# Reshaping an antibody interface against a DUF370 protein

The target was a DUF370 domain-containing protein from Bacillaceae, possibly a single domain of it, and the binder was an antibody Fv.

Target sequence: MYLHIGEDILVKTDEVIAILDKQILQSSFIMREFLDRKKEMTVNLAKGSIKSIVVTNKHIYYSPLASVTLKKRSQQKTILINGS

Starting design: VH: QVQLVQSGAEVKKPGASVKVSCKASGYNLSHYELSWVRQAPGQGIEWMGWIQPFFDVTNYAQKVQGRVTMTTDRSTSTAYMDLRSLRSDDTAVYYCARLTTHGGFIKDDYDNTAVWGQGTTVTVSS VL: DVVMTQSPLSLPVTLGQPASISCRSSQSLLFSSGNNYLNWFQQRPGQSPRRLIYKASNRDSGVPDRFSGSGSGTDFTLKISRVEAEDVGFYYCMQDLQPPYTFGGGTKVEIK

Here is the predicted structure of the unmutated complex.
Amino acid sequence: MYLHIGEDILVKTDEVIAILDKQILQSSFIMREFLDRKKEMTVNLAKGSIKSIVVTNKHIYYSPLASVTLKKRSQQKTILINGS
Amino acid sequence: QVQLVQSGAEVKKPGASVKVSCKASGYNLSHYELSWVRQAPGQGIEWMGWIQPFFDVTNYAQKVQGRVTMTTDRSTSTAYMDLRSLRSDDTAVYYCARLTTHGGFIKDDYDNTAVWGQGTTVTVSS
Amino acid sequence: DVVMTQSPLSLPVTLGQPASISCRSSQSLLFSSGNNYLNWFQQRPGQSPRRLIYKASNRDSGVPDRFSGSGSGTDFTLKISRVEAEDVGFYYCMQDLQPPYTFGGGTKVEIK
Repeated sequence: MYLHIGEDILVKTDEVIAILDKQILQSSFIMREFLDRKKEMTVNLAKGSIKSIVVTNKHIYYSPLASVTLKKRSQQKTILINGS
Repeated sequence: QVQLVQSGAEVKKPGASVKVSCKASGYNLSHYELSWVRQAPGQGIEWMGWIQPFFDVTNYAQKVQGRVTMTTDRSTSTAYMDLRSLRSDDTAVYYCARLTTHGGFIKDDYDNTAVWGQGTTVTVSS
Repeated sequence: DVVMTQSPLSLPVTLGQPASISCRSSQSLLFSSGNNYLNWFQQRPGQSPRRLIYKASNRDSGVPDRFSGSGSGTDFTLKISRVEAEDVGFYYCMQDLQPPYTFGGGTKVEIK
């Protein structure tokens, strides 16, 4: 099964480790440090504002789609994390 | 070369608002966390908050929470800090700055560049 | 909030002599990655601050090698091996581990 995450990019749902709300950046140094350290693996899919972060074993995607939208499209094994 | 250029000095009365601009050149403003700090006359440096322009996410210091709004305009490469309900103890030099060793989430040539604006003096007096 | 305590508050020095500034944090700044999120800034009279040291011990680009940082956890030191006239001004430590980012109270370095 594939999940559409923006800009015609499809990821296999079983490769998705986490789907994070952009608000996680407000409250979690652990996530901010992780994303900064892993920026070589990042793929920006947004032309404007980023709404969610999709972590897979190969890439970290910055998606224009809301984390709630991606959760609704995906299976139960994905993790939705709010920034508050 | 990486540069932050701020708007000019402001004189305000208590209860007014001030909006300080910070124009970035030589790098992509959207790629990096931008902080605002202030320094009252003869005092140390106080952090006011940051904006993550790429995500449009902000974090404000508790002391100014509810009175401050930080925004960016990508089309002009300019950040703004709007401080409302001014009091005399808001008199300070205000700086925009890339302060931290993190907060860059897109790889580019300026990942660990610290830079400060020249400062904007805001005087609040009756 | 992480409280940053600098000492001394005033540091008169003789040109060519060493200077040392201490910074202590109320919480550890050592992250599990092995980095200490402690930075040092210099503010010359009438100027904006500039970064000298990041992550406790890394000298920023263009900073003279007479400046060095050391320490880990809660105790950090900035050293100037031989003070020059251009080193006059205020020095601040700052933690960037967790918001609110907090600065030390500053140390005024002046030539006696």

All structures here, and all gains, losses and ties in binding, were computed rather than measured. H: and L: mark the binder's heavy and light chains, each numbered sequentially, and unprefixed residues belong to the target.

In the starting design, H:Phe54 and H:Phe55 of CDR-H2 lay against Ile50 and Tyr62, with H:Trp50 nearby on Leu25, Gln26 and Arg32. From CDR-H3, H:Phe105 rested on Arg32, Leu35 and Tyr62, while H:Lys107 and H:Asp111 formed salt bridges with Glu40 and Lys39. The light chain gathered L:Phe31, L:Tyr37 and L:Leu97 around the helical Phe29. Each variant was compared with the baseline, the best design up to that point.

## 1. H:F54H

The model estimated that H:F54H greatly diminished binding. H:Phe54 had lain against Asn44, Ile50 and Tyr62, and with histidine the binder could not be placed reliably. The more polar ring probably suited this largely hydrophobic patch poorly.

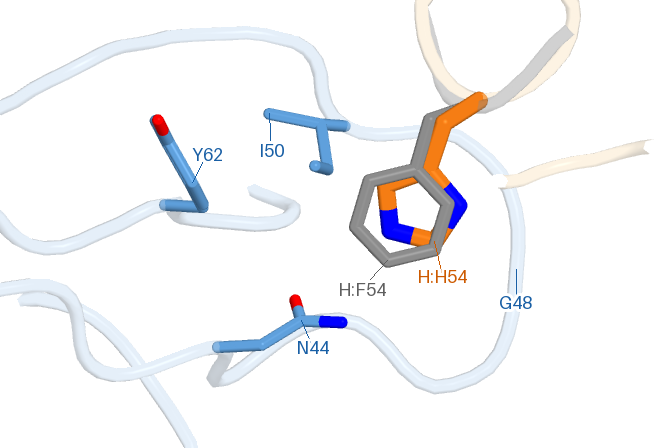
H:F54H near Asn44, Ile50 and Tyr62, with the old side chain gray, the new one orange and target residues blue. Here and below, any dashes link polar atoms that lie close in one sampled model; the description keeps to bonds found in a majority of the models.

## 2. H:T58S/L:L97F

The binder bearing H:T58S/L:L97F was predicted to stick less well than the baseline. H:Ser58 kept the backbone hydrogen bond to Gln26, but in CDR-L3, L:Phe97 only grazed Phe29, where leucine had fitted snugly. A new hydrogen bond from L:Tyr37 to Glu33 apparently did not compensate.

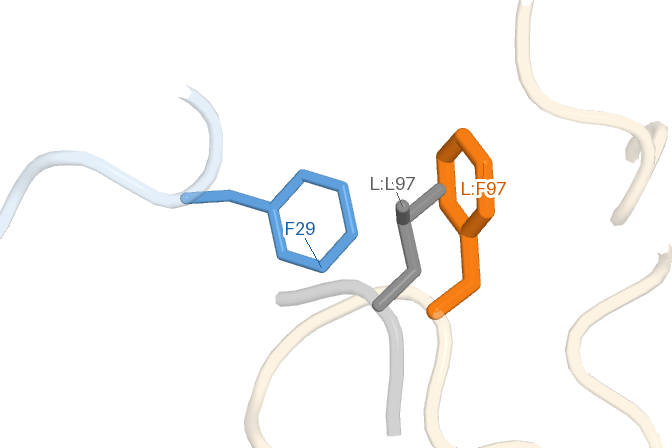
L:L97F beside Phe29.

## 3. H:F55D/H:D111E

Placed in the baseline, H:F55D/H:D111E shifted predicted binding sharply downward, and no dependable complex emerged. H:Phe55 had nestled among Lys22, Leu25, Ile50, Ile53 and Tyr62, where burying a carboxylate would be costly. Lengthening H:Asp111 may also have disturbed its salt bridge with Lys39.

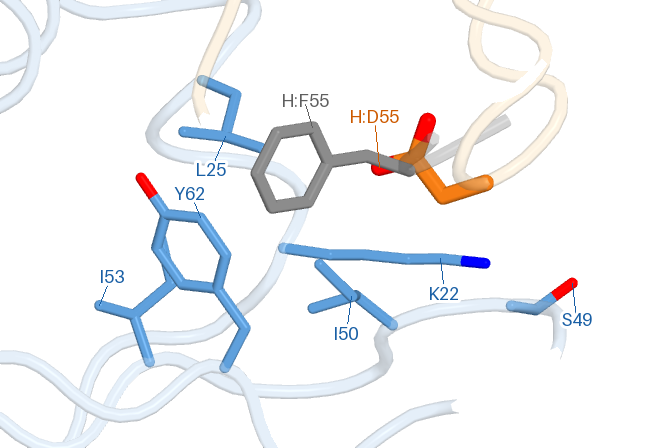
H:F55D among Lys22, Leu25, Ile50, Ile53 and Tyr62.

## 4. L:L97F

On its own, I'd call L:L97F a predicted loser for binding. This time the ring did settle against Phe29, and L:Tyr37 again bonded to Glu33, but H:His102 lost contact with Asp36. The bulkier side chain may have nudged the neighboring loops.

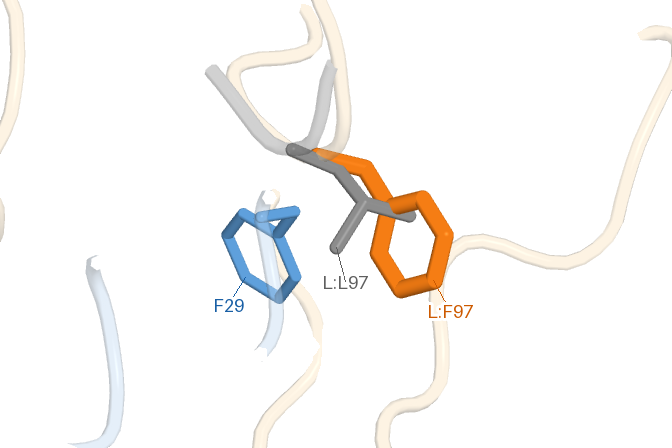
L:L97F next to Phe29.

## 5. H:E33L

The model estimated that H:E33L weakened binding severely. H:Glu33, in CDR-H1, had only brushed Arg32, yet without it the binder's placement became uncertain. So light a contact explains little, though the negative charge may have complemented the arginine.

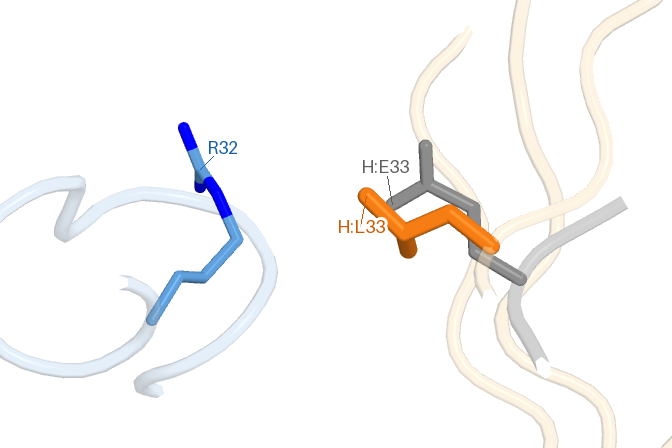
H:E33L near Arg32.

## 6. H:N59Y/L:Y101F

With H:N59Y/L:Y101F, the binder was expected to hold less well than the baseline, and its position was unresolved. H:Asn59 had hydrogen-bonded to the Gln26 backbone, a bond a long tyrosine would struggle to reproduce. L:Tyr101, at the edge of Arg32, lost its hydroxyl, which could also have mattered.

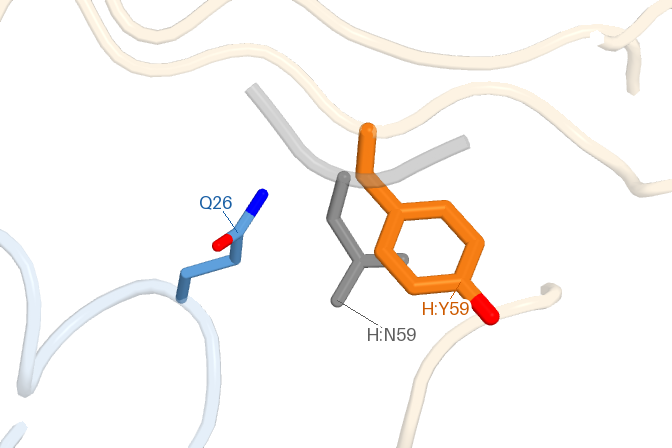
H:N59Y beside Gln26.

## 7. H:F55M/H:F105Q

Introducing H:F55M/H:F105Q moved computed binding far in the wrong direction, leaving no trustworthy arrangement. Both rings adjoining Tyr62 went at once, and polar glutamine seemed a poor partner for Leu35. The two effects could not be separated.

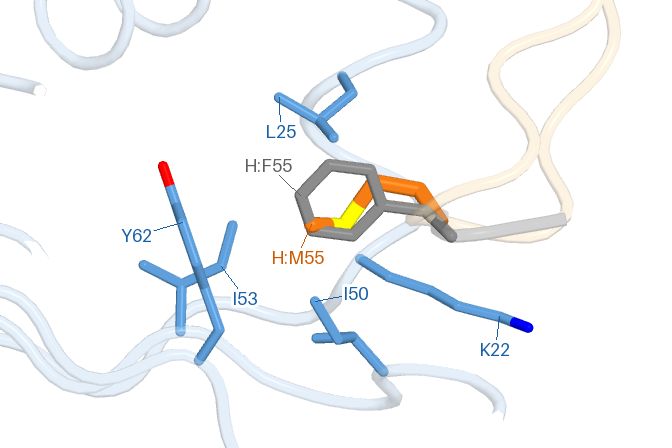
H:F55M laid onto the earlier design's pose, near Leu25, Ile50, Ile53 and Tyr62.

## 8. H:V57S/H:F105Y

I'd call H:V57S/H:F105Y a heavy loser for predicted binding, with no reliable fit. Serine removed the nonpolar surface that H:Val57 had offered Lys22 and Gln26. Tyrosine added a hydroxyl to the ring beside Arg32, Leu35 and Tyr62, where it may have lacked room or a partner.

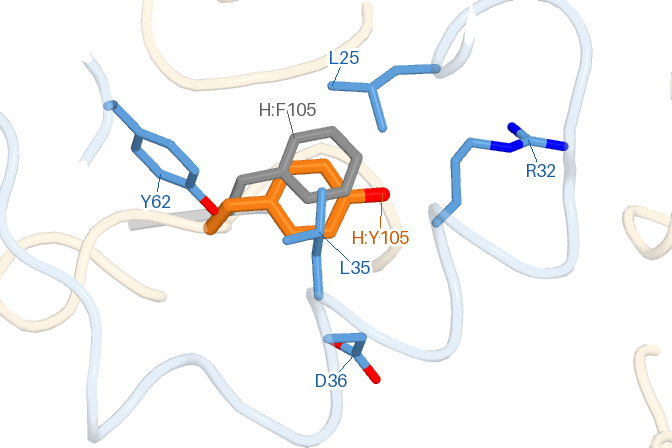
H:F105Y among Arg32, Leu35, Asp36 and Tyr62.

## 9. H:T101I

The model estimated that H:T101I cut binding drastically, and it could not dock the variant convincingly. H:Thr101 had merely skimmed Asp36, so the contacts do not explain this. The threonine perhaps helped shape CDR-H3.

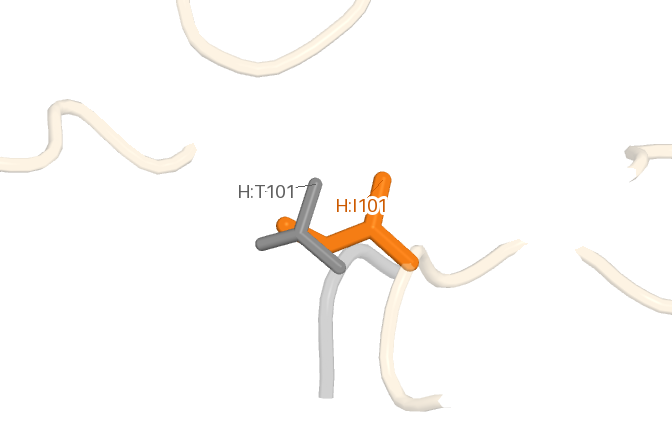
H:T101I, with no target residue close enough to be drawn.

## 10. H:G104S/L:D96G

The binder bearing H:G104S/L:D96G was predicted to stick better and became the baseline. H:Gly104 had only grazed Asp36 and Lys39, whereas serine made a backbone hydrogen bond to Lys39. L:Gly96 stayed as marginal to Phe29 as the aspartate had been.

The backbones of H:Asp108 and H:Asp109 gained bonds to Glu40 and Lys39, respectively, although H:Asp108 brought like charges together. H:Asp111 lost its salt bridge, and H:Phe54 left Asn44. A resettled CDR-H3 plausibly explained the gain, but neither replacement was tested alone.

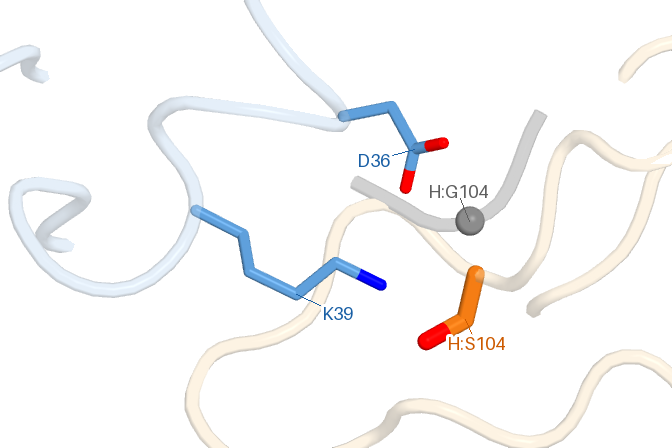
H:G104S near Asp36 and Lys39.

## 11. L:P99L

Placed in the baseline, L:P99L shifted predicted binding favorably and was carried forward. Proline had lightly touched Arg32, and leucine lightly touched Gln26 as well, while H:Phe105 lost a contact with Asp36. These changes hardly explain the gain, though removing proline may have relaxed CDR-L3.

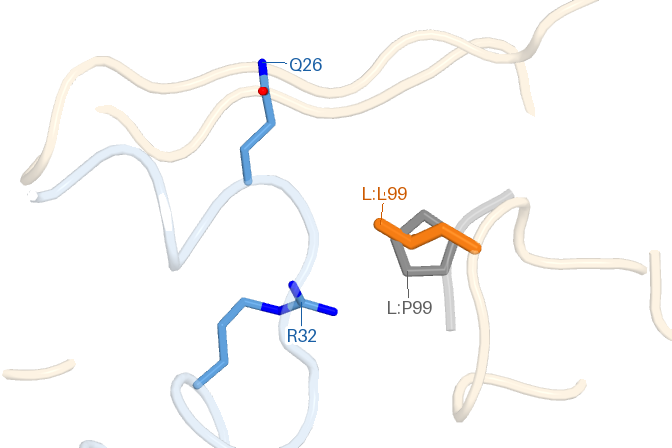
L:P99L near Gln26 and Arg32.

## 12. H:F54K/H:F55Y

I'd call H:F54K/H:F55Y a major loser for computed binding, and no credible complex was found. Both phenylalanines had covered Ile50 and Tyr62. Adding a charge and a hydroxyl there probably made the patch costlier to bury.

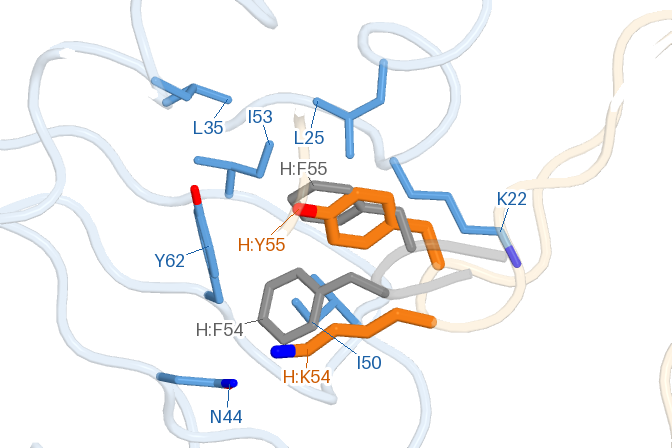
H:F54K/H:F55Y around Leu25, Ile50, Ile53 and Tyr62.

## 13. H:F105W/H:K107Y

The model estimated that H:F105W/H:K107Y greatly reduced binding. H:Trp105 kept Leu35 and the backbone bond to Tyr62 but lost Arg32. H:Tyr107 gave up lysine's contact with Glu40 and only brushed Lys39 and Thr42. H:Asp108, H:Asp109 and H:Tyr110 also lost hydrogen bonds to Lys39 or Glu40, suggesting that the added bulk displaced the loop.

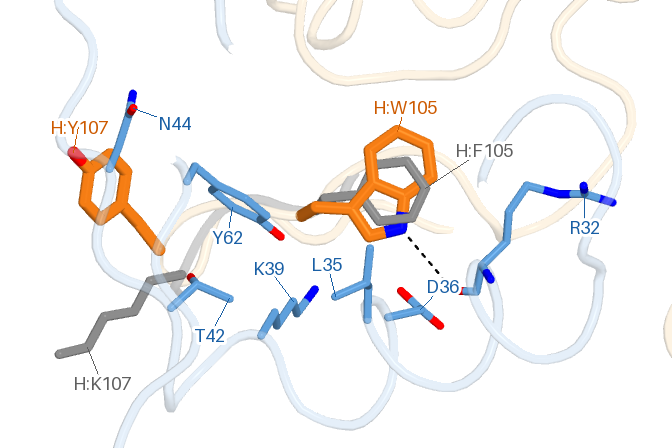
H:F105W/H:K107Y near Arg32, Leu35, Lys39, Thr42 and Tyr62.

## 14. H:F55W/L:L99E

The binder bearing H:F55W/L:L99E was predicted to stick about as well as the baseline, which stayed unchanged. H:Trp55 kept phenylalanine's contacts and also reached Leu35 and Ile53, while L:Glu99 formed a salt bridge with Arg32. The extra contacts brought no net benefit, and one replacement may have offset the other.

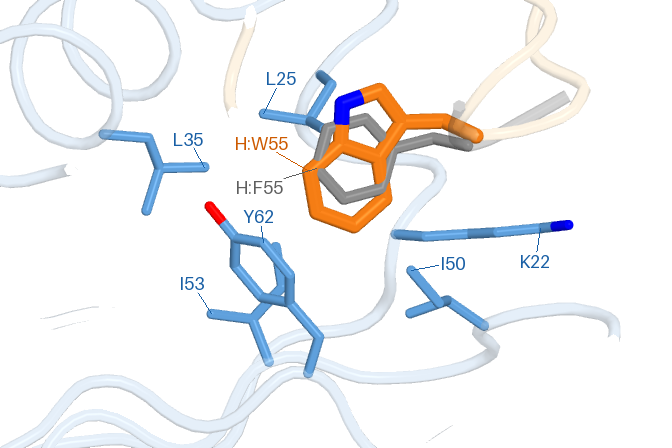
H:F55W among Lys22, Leu25, Leu35, Ile50, Ile53 and Tyr62.

## 15. H:D108K/L:L99D

Added to the baseline, H:D108K/L:L99D shifted modelled binding unfavorably. H:Lys108 removed the like-charge pairing with Glu40 but lost the backbone bond to it. L:Asp99 formed a salt bridge with Arg32, while H:Asn59 lost its bond to Gln26. The lost hydrogen bonds may have outweighed the better-matched charges.

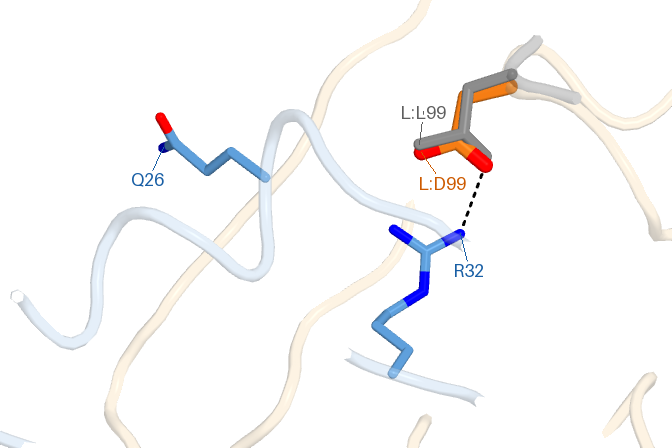
L:L99D near Gln26 and Arg32.

## 16. H:V57P/L:F31Y

I'd call H:V57P/L:F31Y a severe loser for predicted binding, with the binder's position left in doubt. H:Val57 had rested against Lys22 and Gln23, and proline could have distorted CDR-H2. In CDR-L1, the new hydroxyl may have fitted poorly where L:Phe31 had met Phe29, Ile30 and Glu33.

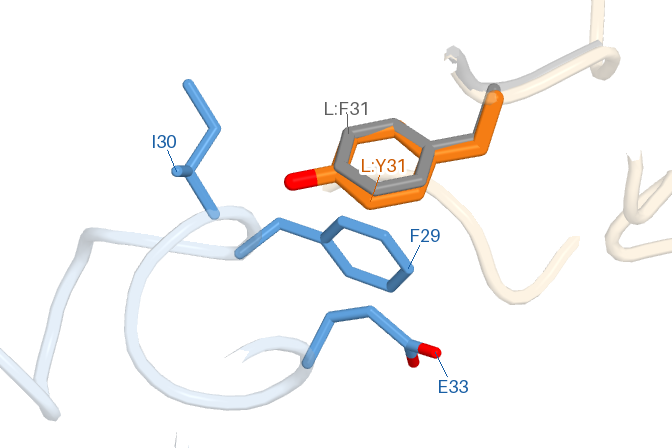
L:F31Y laid onto the earlier design's pose, beside Phe29, Ile30 and Glu33.

## 17. H:F55D/H:V57N

The model estimated that H:F55D/H:V57N lowered binding steeply, and it found no convincing placement. Aspartate again replaced the ring against Leu25, Ile50 and Tyr62, while asparagine replaced the valine beside Lys22 and Gln23. Losing nonpolar surface was the likely cost.

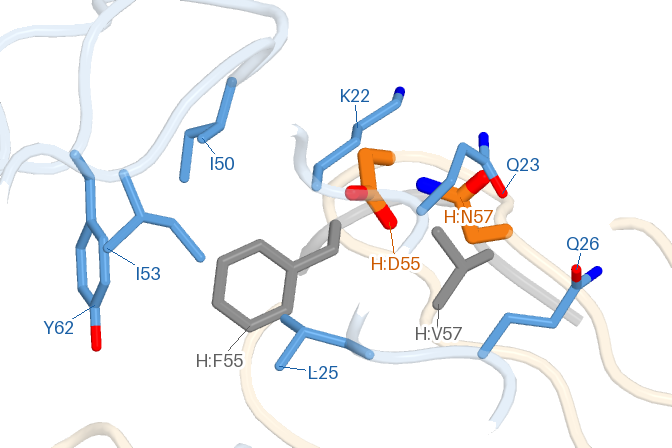
H:F55D/H:V57N laid onto the earlier design's pose, near Lys22, Gln23, Leu25, Ile50 and Tyr62.

## 18. H:Q52L/H:F54M

The binder bearing H:Q52L/H:F54M was predicted to stick better than the baseline and replaced it. H:Gln52 had only skirted Arg32, whereas leucine lay against Leu25, and H:Met54 preserved the contacts with Ile50 and Tyr62. The H:Lys107 backbone gained bonds to Lys39 and Thr42 as those of H:Asp108 and H:Asp109 lost theirs. Broader hydrophobic coverage may have helped, but the credit belonged to the pair.

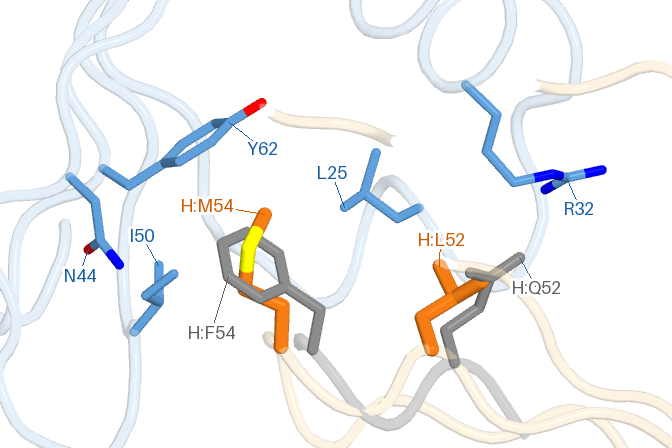
H:Q52L/H:F54M near Leu25, Arg32, Ile50 and Tyr62.

## What this target wants from a binder

The best design carried H:Q52L/H:F54M/H:G104S/L:D96G/L:P99L. It was predicted to bind far better than the start, with a confidently modelled interface.

Final design: VH: QVQLVQSGAEVKKPGASVKVSCKASGYNLSHYELSWVRQAPGQGIEWMGWILPMFDVTNYAQKVQGRVTMTTDRSTSTAYMDLRSLRSDDTAVYYCARLTTHGSFIKDDYDNTAVWGQGTTVTVSS VL: DVVMTQSPLSLPVTLGQPASISCRSSQSLLFSSGNNYLNWFQQRPGQSPRRLIYKASNRDSGVPDRFSGSGSGTDFTLKISRVEAEDVGFYYCMQGLQLPYTFGGGTKVEIK

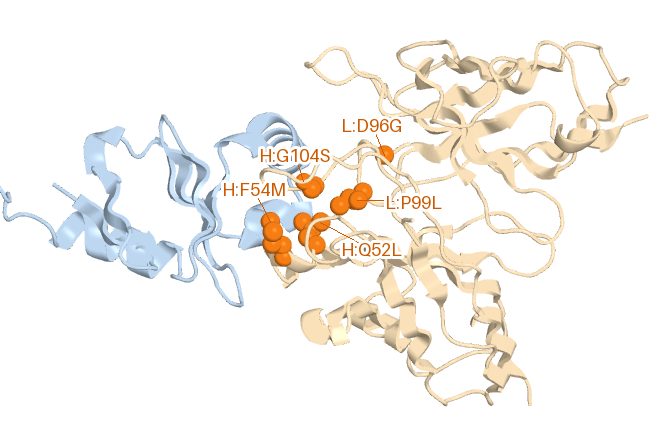
The final complex, with the target pale blue, the binder pale orange and side chains differing from the start as orange spheres.

The predictions favored nonpolar cover over Leu25, Ile50 and Tyr62, supplied by H:Leu52, H:Met54 and H:Phe55. Position H:54 did not need a ring, and H:55 accepted tryptophan in one paired variant. Alongside them, H:Trp50 and H:Val57 lay against Gln26, while H:Thr58 and H:Asn59 hydrogen-bonded to it.

In CDR-H3, the favored arrangement kept phenylalanine at H:105 against Arg32 and Leu35, with H:Ser104 and H:Lys107 making backbone bonds to Lys39 and H:Tyr110 bonding to Glu40. Around Phe29, it kept L:Phe31, L:Tyr37 and L:Leu97, where leucine outperformed phenylalanine. Leucine was also preferred to proline at L:99.

The predictions argued against polar or charged side chains at H:54 and H:55, and against replacing H:Val57 or H:Phe105, although most of that evidence came from paired replacements. They also disfavored swapping the lightly contacting H:Glu33 and H:Thr101 for hydrophobic residues, and variants that added a salt bridge to Arg32 showed no net gain.